# Tuning a nanobody against a DUF1273 family protein

A proline, the ring-shaped residue that offers no backbone NH for hydrogen bonding, sat in a loop at the site examined here, with helix and strand nearby. The target was a DUF1273 family protein from Actinomycetes, possibly just one domain of it, and the binder was a 113-residue nanobody.

Target sequence: MEHVPPWGRVACTGHRPQHLPTGSQQWLFGEFIRIAVRLREEYGTTIALSGGAAGADLLWAEAAQEAGLTTWLYLPCPDLDARWTRPWRNRLAAAVDGAGRVVMLGTRYCVQLLHERNARLVADSEAVVAAHDPCHRSGGSLSTMRRAWDQHRPILRVDVRNRRTTFVTRRP

Starting nanobody: DVQLVESGGGLVQPGGSLRLSCAASESISRSNLLAWYRQGPGEQRELVAVILRDGSTNYADSVKGRFTISRDNAKNMVYLLMSNLRPEDTAVYYCNRGNIEPWGQGTQVTVSS

Structure prediction before any mutation:
């Protein structure tokens, strides 16, 4: 790439833990660190945006902090973790504590707030890292990827099943 | 390790007002989320109000327009000003940094004629 415009802010979308292949979280965390370091060093990235969901969203926030990026969390509501296991609730609490900014969309869990949160993630970012199993043909992460395409955001696709990252240009 | 201690509860008549206080043992200036929760008799703990580091706020529908959350970072204090209190506001009120254990002892608010 001879010319790379600055991607100051990079968001993540991806699967919840139950949709990540068994044993893939450690690999994904390491891959997210590698991506975050490259973004910081080569793409001018300073801020990582995360939706705060268990799974890919929190792994991204944790990896970004490890890589020295500032994190911004976009939470649909304060009690999004009400039904999570304690380890994931603790990880959300740590991510909130370490964030440079928290944006809160509403007060109670509802699907509209999830959509609004995802819209804000794309709107406030210059690029998107998508941690996705290509065998899963539906869900919120696919919807957010489509939104990023429609708004001309570059996508770094992280295939969690085949453990491979590809840079996808702004338009197919 | 930040400890949060609630105070200011009491018995009030319907329509009355109270100001709850939450004293933090350490600086809260970097705390991204501070909130008040409440737990009524036989009920689950529920969120009442949230204040973020940038000063923005969110309220449960049941208290909008009646309750005001604020923070004083210099004094390490969080407040909940409750106005036009109703019997259904009767609960133990808790301050927390985002649903994190352990919870404090809380402060009892009882609204009764």
């Amino acid at each position: 790439m001879e010319h790379v415009p600055p991607w100051g802010r990079v968001a993540c979308t991806g699967h919840r833990p139950q949709h990540l292949p068994t044993g893939s979280q450690q690999w994904l965390f390491g891959e997210f660190i590698r991506i975050a370091v490259r973004l910081r060093e080569e793409y001018g990235t300073t801020i990582a945006l995360s939706g705060g969901a268990a799974g890919a969203d929190l792994l991204w926030a944790e990896a970004a902090q490890e890589a020295g990026l500032t994190t911004w969390l976009y939470l649909p509501c304060p009690d999004l973790d009400a039904r999570w296991t304690r380890p994931w609730r603790n990880r959300l609490a740590a991510a909130v504590d370490g964030a440079g900014r928290v944006v809160m969309l509403g007060t109670r869990y509802c699907v509209q707030l999830l959509h609004e949160r995802n819209a804000r993630l794309v709107a406030d970012s210059e690029a998107v890292v998508a941690a996705h199993d290509p065998c899963h043909r539906s869900g919120g992460s696919l919807s957010t990827m489509r939104r990023a395409w429609d708004q001309h955001r570059p996508i770094l696709r992280v295939d969690v099943r085949n453990r491979r990252t590809t840079f996808v240009t702004r338009r197919p | 390790d930040v400890q949060l201690v609630e105070s200011g509860g009491g018995l009030v008549q319907p329509g009355g007002s109270l100001r709850l206080s939450c004293a933090a043992s350490e600086s809260i200036s970097r705390s991204n989320l501070l909130a008040w929760y409440r737990q009524g008799p036989g009920e689950q703990r529920e969120l009442v109000a949230v204040i973020l580091r940038d000063g923005s706020t969110n309220y449960a529908d049941s208290v909008k327009g009646r309750f005001t959350i604020s923070r004083d970072n210099a004094k390490n204090m969080v407040y909940l000003l409750m106005s036009n209190l109703r019997p259904e506001d009767t609960a133990v009120y808790y301050c927390n940094r985002g649903n994190i254990e352990p919870w404090g002892q809380g402060t009892q608010v009882t609204v009764s004629s």

All structures and outcomes below came from computation, and none was tested at the bench. Residues are numbered sequentially along each chain, not by an antibody scheme. Each variant was built on and compared with the parent, meaning the best design up to that point. The starting nanobody could not be placed reliably on the target.

## Variant 1: N58V, G98V, N99F

Together, N58V, G98V and N99F were predicted to stabilize the complex greatly, and a defined binding mode appeared. In CDR3, F99 settled among target L75, P78, D81, L92, A93 and V96, while V98 rested against P78. In CDR2, V58 covered target M104, G106 and T107.

These surfaces are largely nonpolar, so replacing two amides and a glycine with hydrophobic side chains plausibly gave the nanobody something to bury. F99 had the broadest contacts, although its share of the gain was not isolated. This variant became the parent.

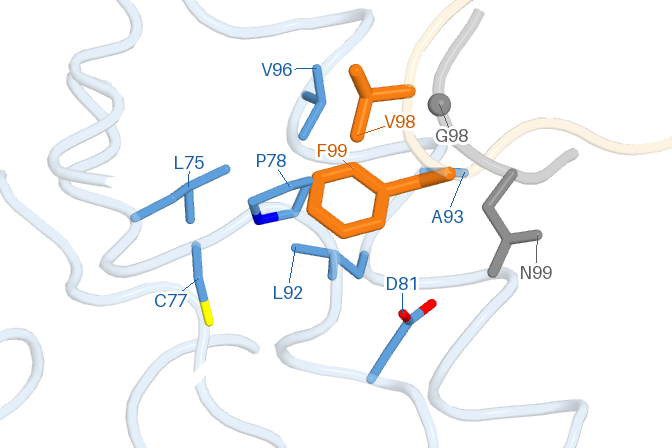
Binder N99F and G98V near target L75, P78, L92 and V96, with old side chains gray, new ones orange and target residues blue. Each close-up shows one of several predicted models, with close polar atoms joined by dashes; the description keeps to bonds found in a majority of the models.

## Variant 2: V58D, F99M

The calculation strongly disfavored V58D with F99M, and the binding mode was no longer dependable. Aspartate brought a charge to where valine had lain against target M104, G106 and T107. Methionine kept position 99 hydrophobic but swapped a rigid ring for a flexible chain. Either could have hurt, and neither was kept.

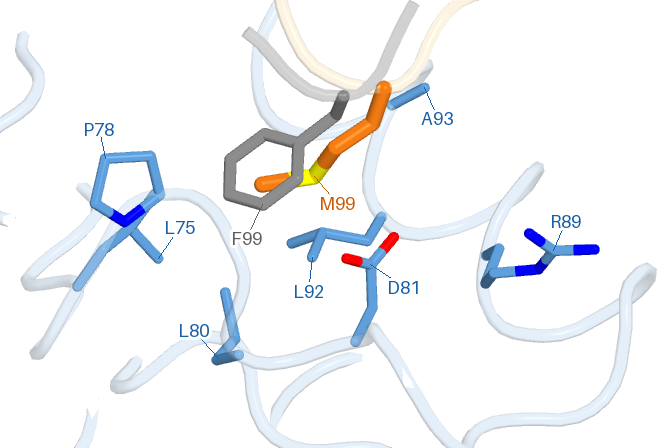
Binder F99M with target L75, P78, L80, L92 and A93.

## Variant 3: S29A, I100R

S29A plus I100R was favored by a clear margin. Binder I100 had only grazed target A93, whereas R100 lay against it and formed a salt bridge with target D97. Arginine suits such a spot because its aliphatic stem can cover an alanine while its tip reaches a carboxylate.

Position 29 in CDR1 made no lasting contact as either residue, so R100 was the likelier contributor. Both substitutions went into the new parent.

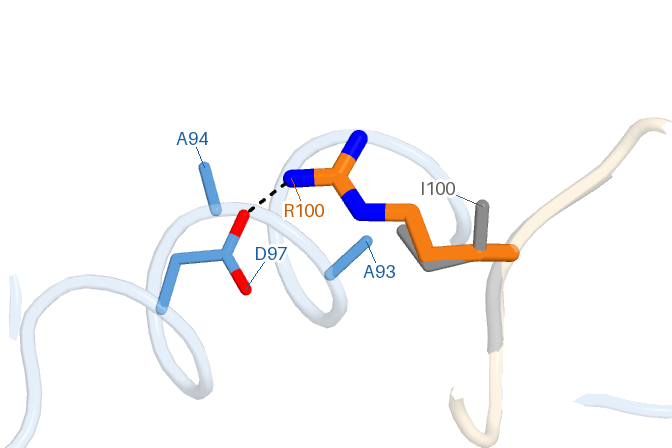
Binder I100R beside target A93, A94 and D97.

## Variant 4: L52Y, F99I

Combining L52Y with F99I was predicted to destabilize the complex severely, leaving its geometry uncertain. Binder L52 had touched V103 on the target strand, where tyrosine may have been too bulky. Isoleucine, shorter than phenylalanine and branched near the backbone, may also have failed to span the pocket between target P78 and L92. The parent stayed.

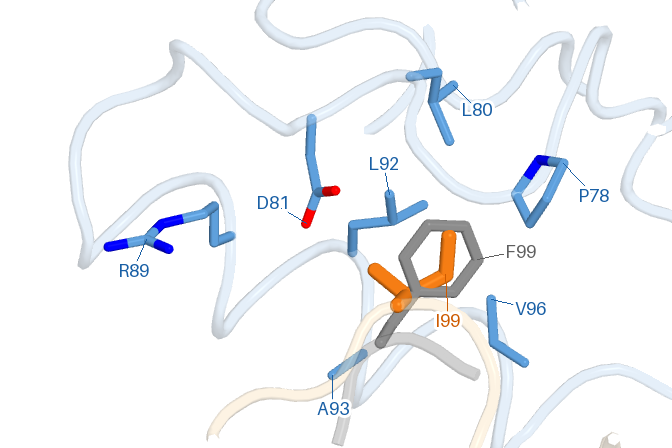
Binder F99I among target P78, L80, L92, A93 and V96.

## Variant 5: L52F, F99S

L52F and F99S were heavily disfavored as a pair, and no trustworthy arrangement emerged. A small, polar serine could hardly replace the ring's contacts with target L75, L92 and V96. Placing a phenylalanine at position 52, near target V103, did not compensate and may have added crowding.

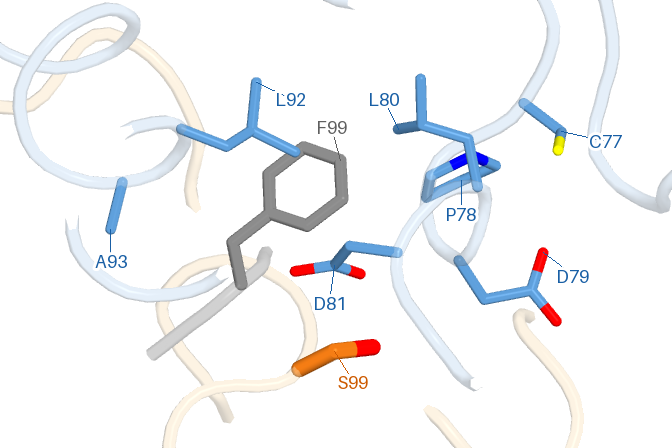
Binder F99S with target P78, L80, D81, L92 and A93.

## Variant 6: R53L, V98M

With R53L and V98M, predicted stability fell sharply. In CDR2, R53 had donated a hydrogen bond to the backbone of target G100, and leucine, which has no side-chain donor, made no persistent contact.

M98 still touched target P78 and also reached M104, but binder L33 lost its own contact with M104. The longer side chain may simply have displaced its neighbor.

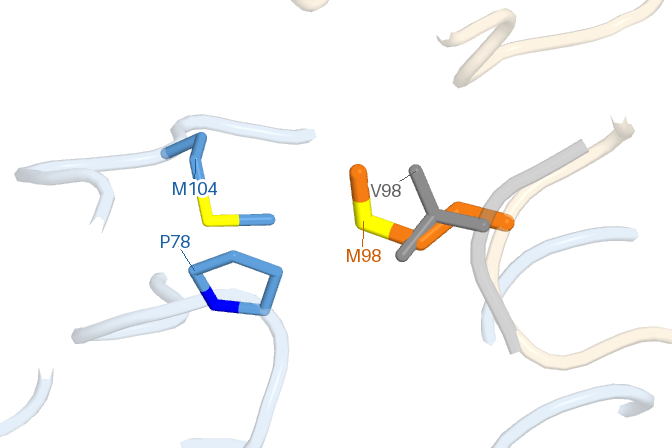
Binder V98M near target P78 and M104.

## Variant 7: R53Y, V58A

The calculation went strongly against R53Y with V58A. Tyrosine can donate a hydrogen bond, yet it did not reproduce the link from binder R53 to target G100. Meanwhile, A58 only brushed target T107, where valine had also covered M104 and G106. Both positions lost contacts, and the parent was retained.

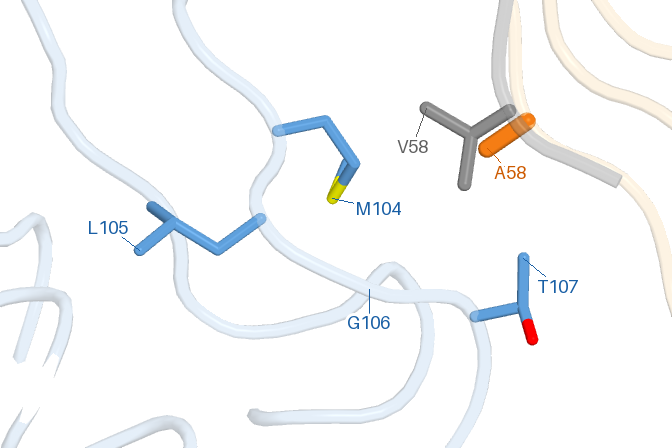
Binder V58A alongside target M104, L105, G106 and T107.

## Variant 8: L33F, Y59W, F99L

A large destabilization was predicted for L33F, Y59W and F99L, and the nanobody could no longer be positioned with confidence. In CDR1, L33 had fitted against target V96, V102 and M104, perhaps with little room for a ring. Binder Y59 had been marginal, just skimming target T107. Leucine at 99 preserved hydrophobicity without the flat aromatic face. With no reliable structure, the cause remained open.

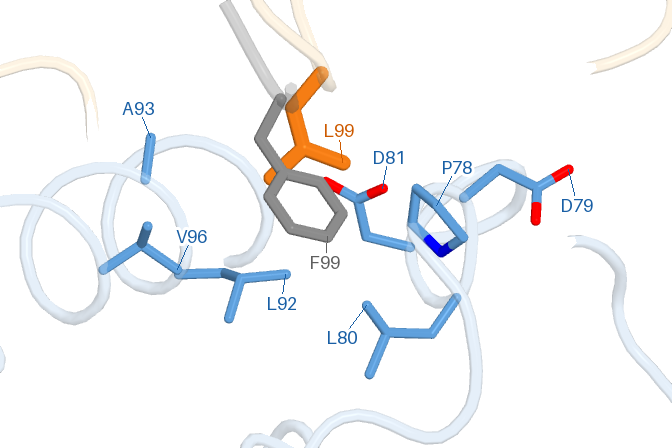
Binder F99L among target P78, L80, L92, A93 and V96.

## Variant 9: V58N, V98G, R100I

Restoring the starting residues through V58N, V98G and R100I was strongly disfavored, and the defined binding mode vanished. The substitutions removed the valines that had met target P78 and the M104 to T107 stretch, along with one salt bridge to target D97. Binder F99 was still present, so the ring evidently needed support from other positions.

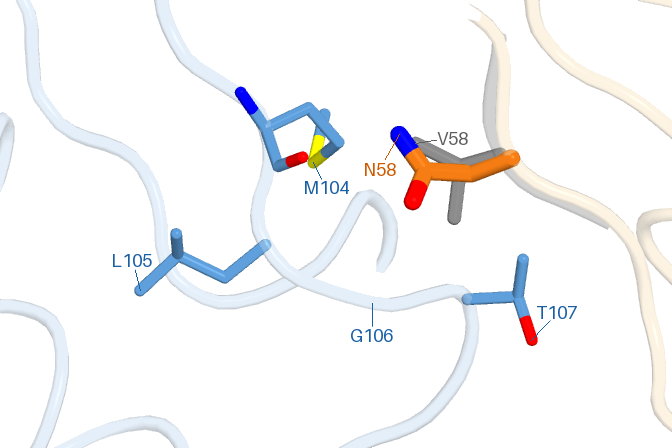
Binder V58N near target M104, G106 and T107, with the variant superimposed on the parent's pose.

## Variant 10: L52F, V98L

L52F with V98L was predicted to weaken the complex drastically, again without a dependable placement. Both kept the chemistry nonpolar while adding bulk, one near target V103 and the other near P78. Since F99 was unchanged, a poor fit at one or both of these positions seemed enough to upset the interface.

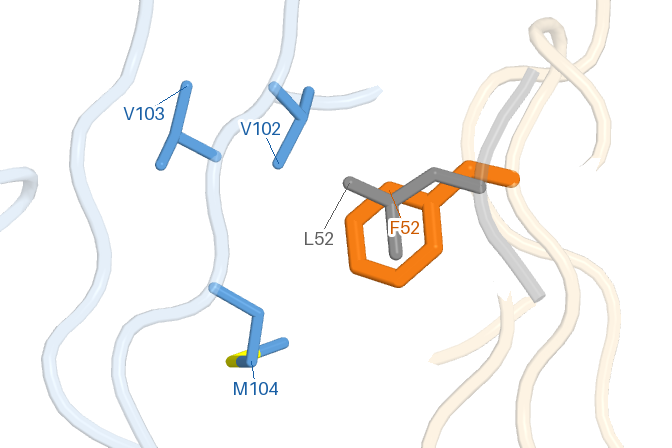
Binder L52F beside target V102, V103 and M104.

## Variant 11: F99N, R100I

Pairing F99N with R100I brought a steep drop in predicted stability. N99 made only glancing contact with target D81 and R89, abandoning the hydrophobic pocket. Binder I100 scarcely reached target A93 and could not pair with D97. Framework-adjacent binder V50 gained a contact with target P78, which did not make up the loss.

Read alongside variant 9, this suggested that the two valines and the phenylalanine worked best together.

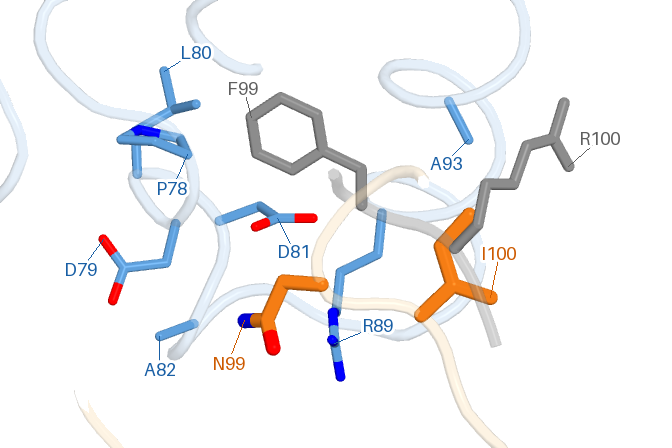
Binder F99N and R100I near target P78, D81, R89 and A93.

## Variant 12: N32L, R53T, V98I

N32L, R53T and V98I were disfavored by a wide margin. In CDR1, N32 had hydrogen-bonded to the backbone of target V96 and A99 while touching V102. Leucine lay against A99 and V102 but could not make those bonds, and binder T53 lost the bond to target G100.

Binder I98 still met target P78, so the missing backbone hydrogen bonds were the most apparent explanation.

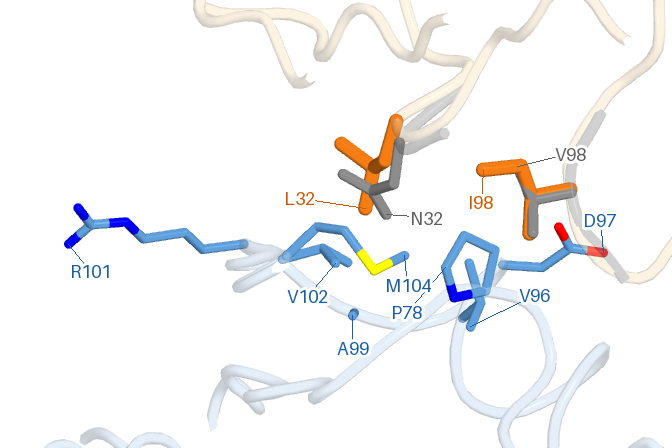
Binder N32L and V98I with target P78, V96, A99 and V102.

## Variant 13: L33F, R53G, V98I

The set L33F, R53G and V98I was predicted to be much less stable than the parent. Despite its size, binder F33 touched only target M104, giving up V96 and V102. G53 had no side chain to offer target G100, and binder V58 slipped off G106. I98 kept its contact with target P78. The ring at 33 apparently fitted less well than leucine, though the loss of R53 confounded the comparison.

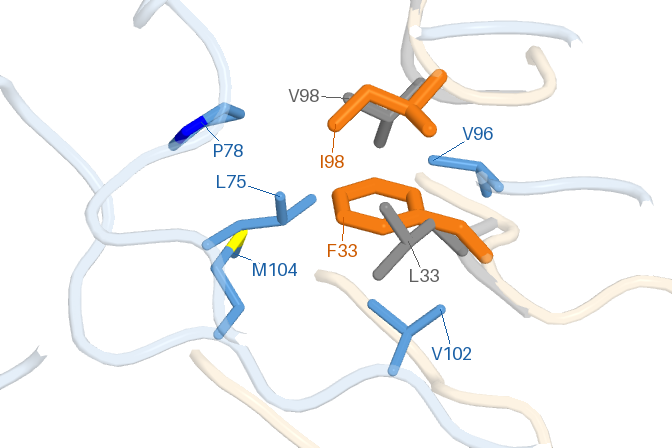
Binder L33F and V98I near target P78, V96, V102 and M104.

## Variant 14: R97L, R100L

Introducing R97L and R100L was predicted to destabilize the complex substantially. Both CDR3 arginines had formed salt bridges with target D97. Afterward, L97 had no consistent partner and L100 hardly touched target A93. Because both substitutions removed a bond to the same carboxylate, the result pointed to a need for positive charge there, without showing which arginine mattered more.

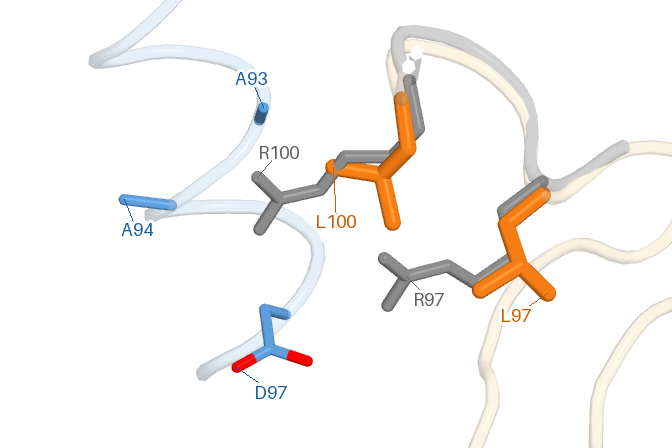
Binder R97L and R100L around target A93, A94 and D97.

## Variant 15: L33M, R97Q, V98A

The calculation heavily disfavored L33M, R97Q and V98A. Binder M33 preserved the contacts with target V96, V102 and M104. However, neutral Q97 made only faint contact with target D97, and A98 no longer reached P78.

Elsewhere, binder V50 picked up target P78 and L52 picked up V102, while L47 lost T107, V58 lost G106 and R100 lost A93. This suggested a shift across the interface. The design from variant 3 remained the parent.

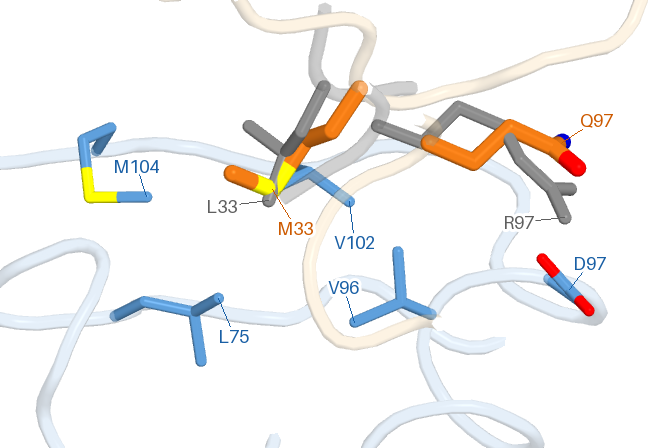
Binder L33M and R97Q with target V96, D97, V102 and M104.

## Variant 16: L52N, S56E

L52N with S56E was predicted to give a clear gain in stability. Binder N52 traded leucine's contact with target V103 for a hydrogen bond to the backbone of V102. E56 formed a salt bridge with target R101, where serine had made no regular contact, and binder D54 now paired with R101 too. Binder V50 took over the contact with target M104 from V58.

A strand with available backbone groups and a nearby arginine plausibly suited a small amide and an acid, although their contributions were not separated. Both were carried forward.

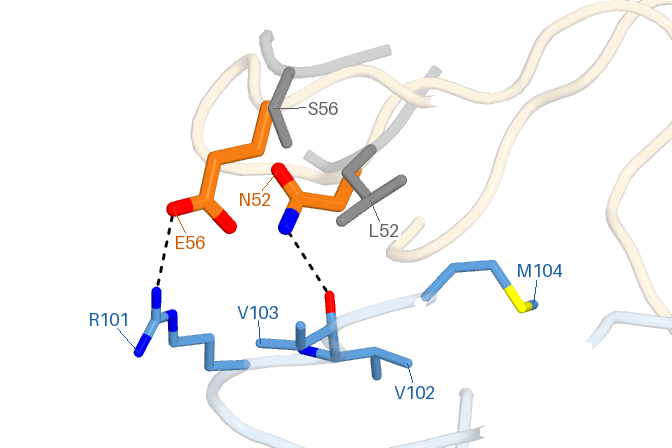
Binder L52N and S56E along target R101, V102, V103 and M104.

## Variant 17: F99M, R100H

F99M with R100H was plainly disfavored against the new parent. Binder M99 kept target L75, P78 and L92 but lost L80, D81, A93 and V96. H100 replaced the salt bridge to target D97 with a hydrogen bond and no longer covered A93. Each seemed only a partial substitute, and neither was kept.

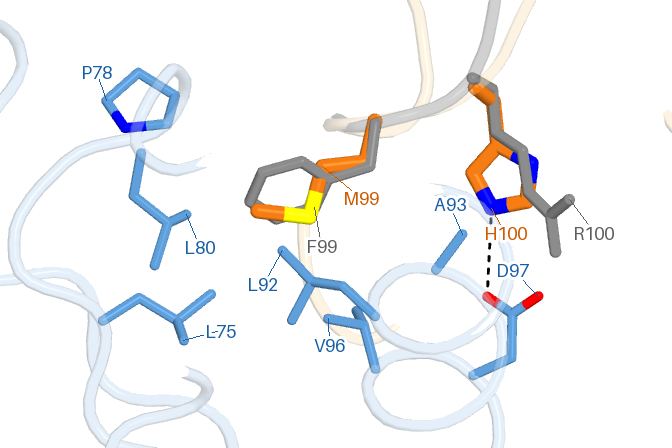
Binder F99M and R100H near target L75, P78, L92, A93 and D97.

## What the predictions favored

The best design overall was variant 16, carrying S29A, L52N, S56E, N58V, G98V, N99F and I100R. It was strongly favored over the start and had a confidently modelled interface.

Final nanobody: DVQLVESGGGLVQPGGSLRLSCAASESIARSNLLAWYRQGPGEQRELVAVINRDGETVYADSVKGRFTISRDNAKNMVYLLMSNLRPEDTAVYYCNRVFREPWGQGTQVTVSS

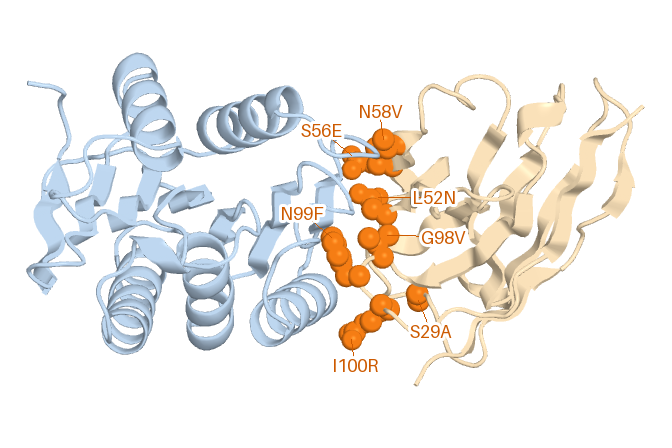
The final complex, with the target pale blue, the binder pale orange and side chains that differ from the start as orange spheres.

The predictions favored a hydrophobic center, with binder F99 in the pocket lined by target L75, P78, L80, L92, A93 and V96. Moderately sized aliphatic residues surrounded it: binder V98 on target P78, L33 on V96, V102 and M104, V50 on M104, V58 on G106 and T107, and framework L47 on P78 and T107.

Around that center, they favored hydrogen-bond donors for the target backbone, with binder N32 reaching V96 and A99, N52 reaching V102, and R53 reaching G100. They also favored complementary charges: binder R97 and R100 for target D97, binder D54 and E56 for target R101, and binder E101, which was never varied, for target R86 and R89.

Because substitutions always came in groups, the cautions for single positions are inferences. On the binder, the calculations argued against replacing F99, putting aromatic rings at 33 or 52, resizing V98, and making V58 smaller or polar. They also argued against giving up the hydrogen bonds of N32 and R53 or the positive charges at 97 and 100.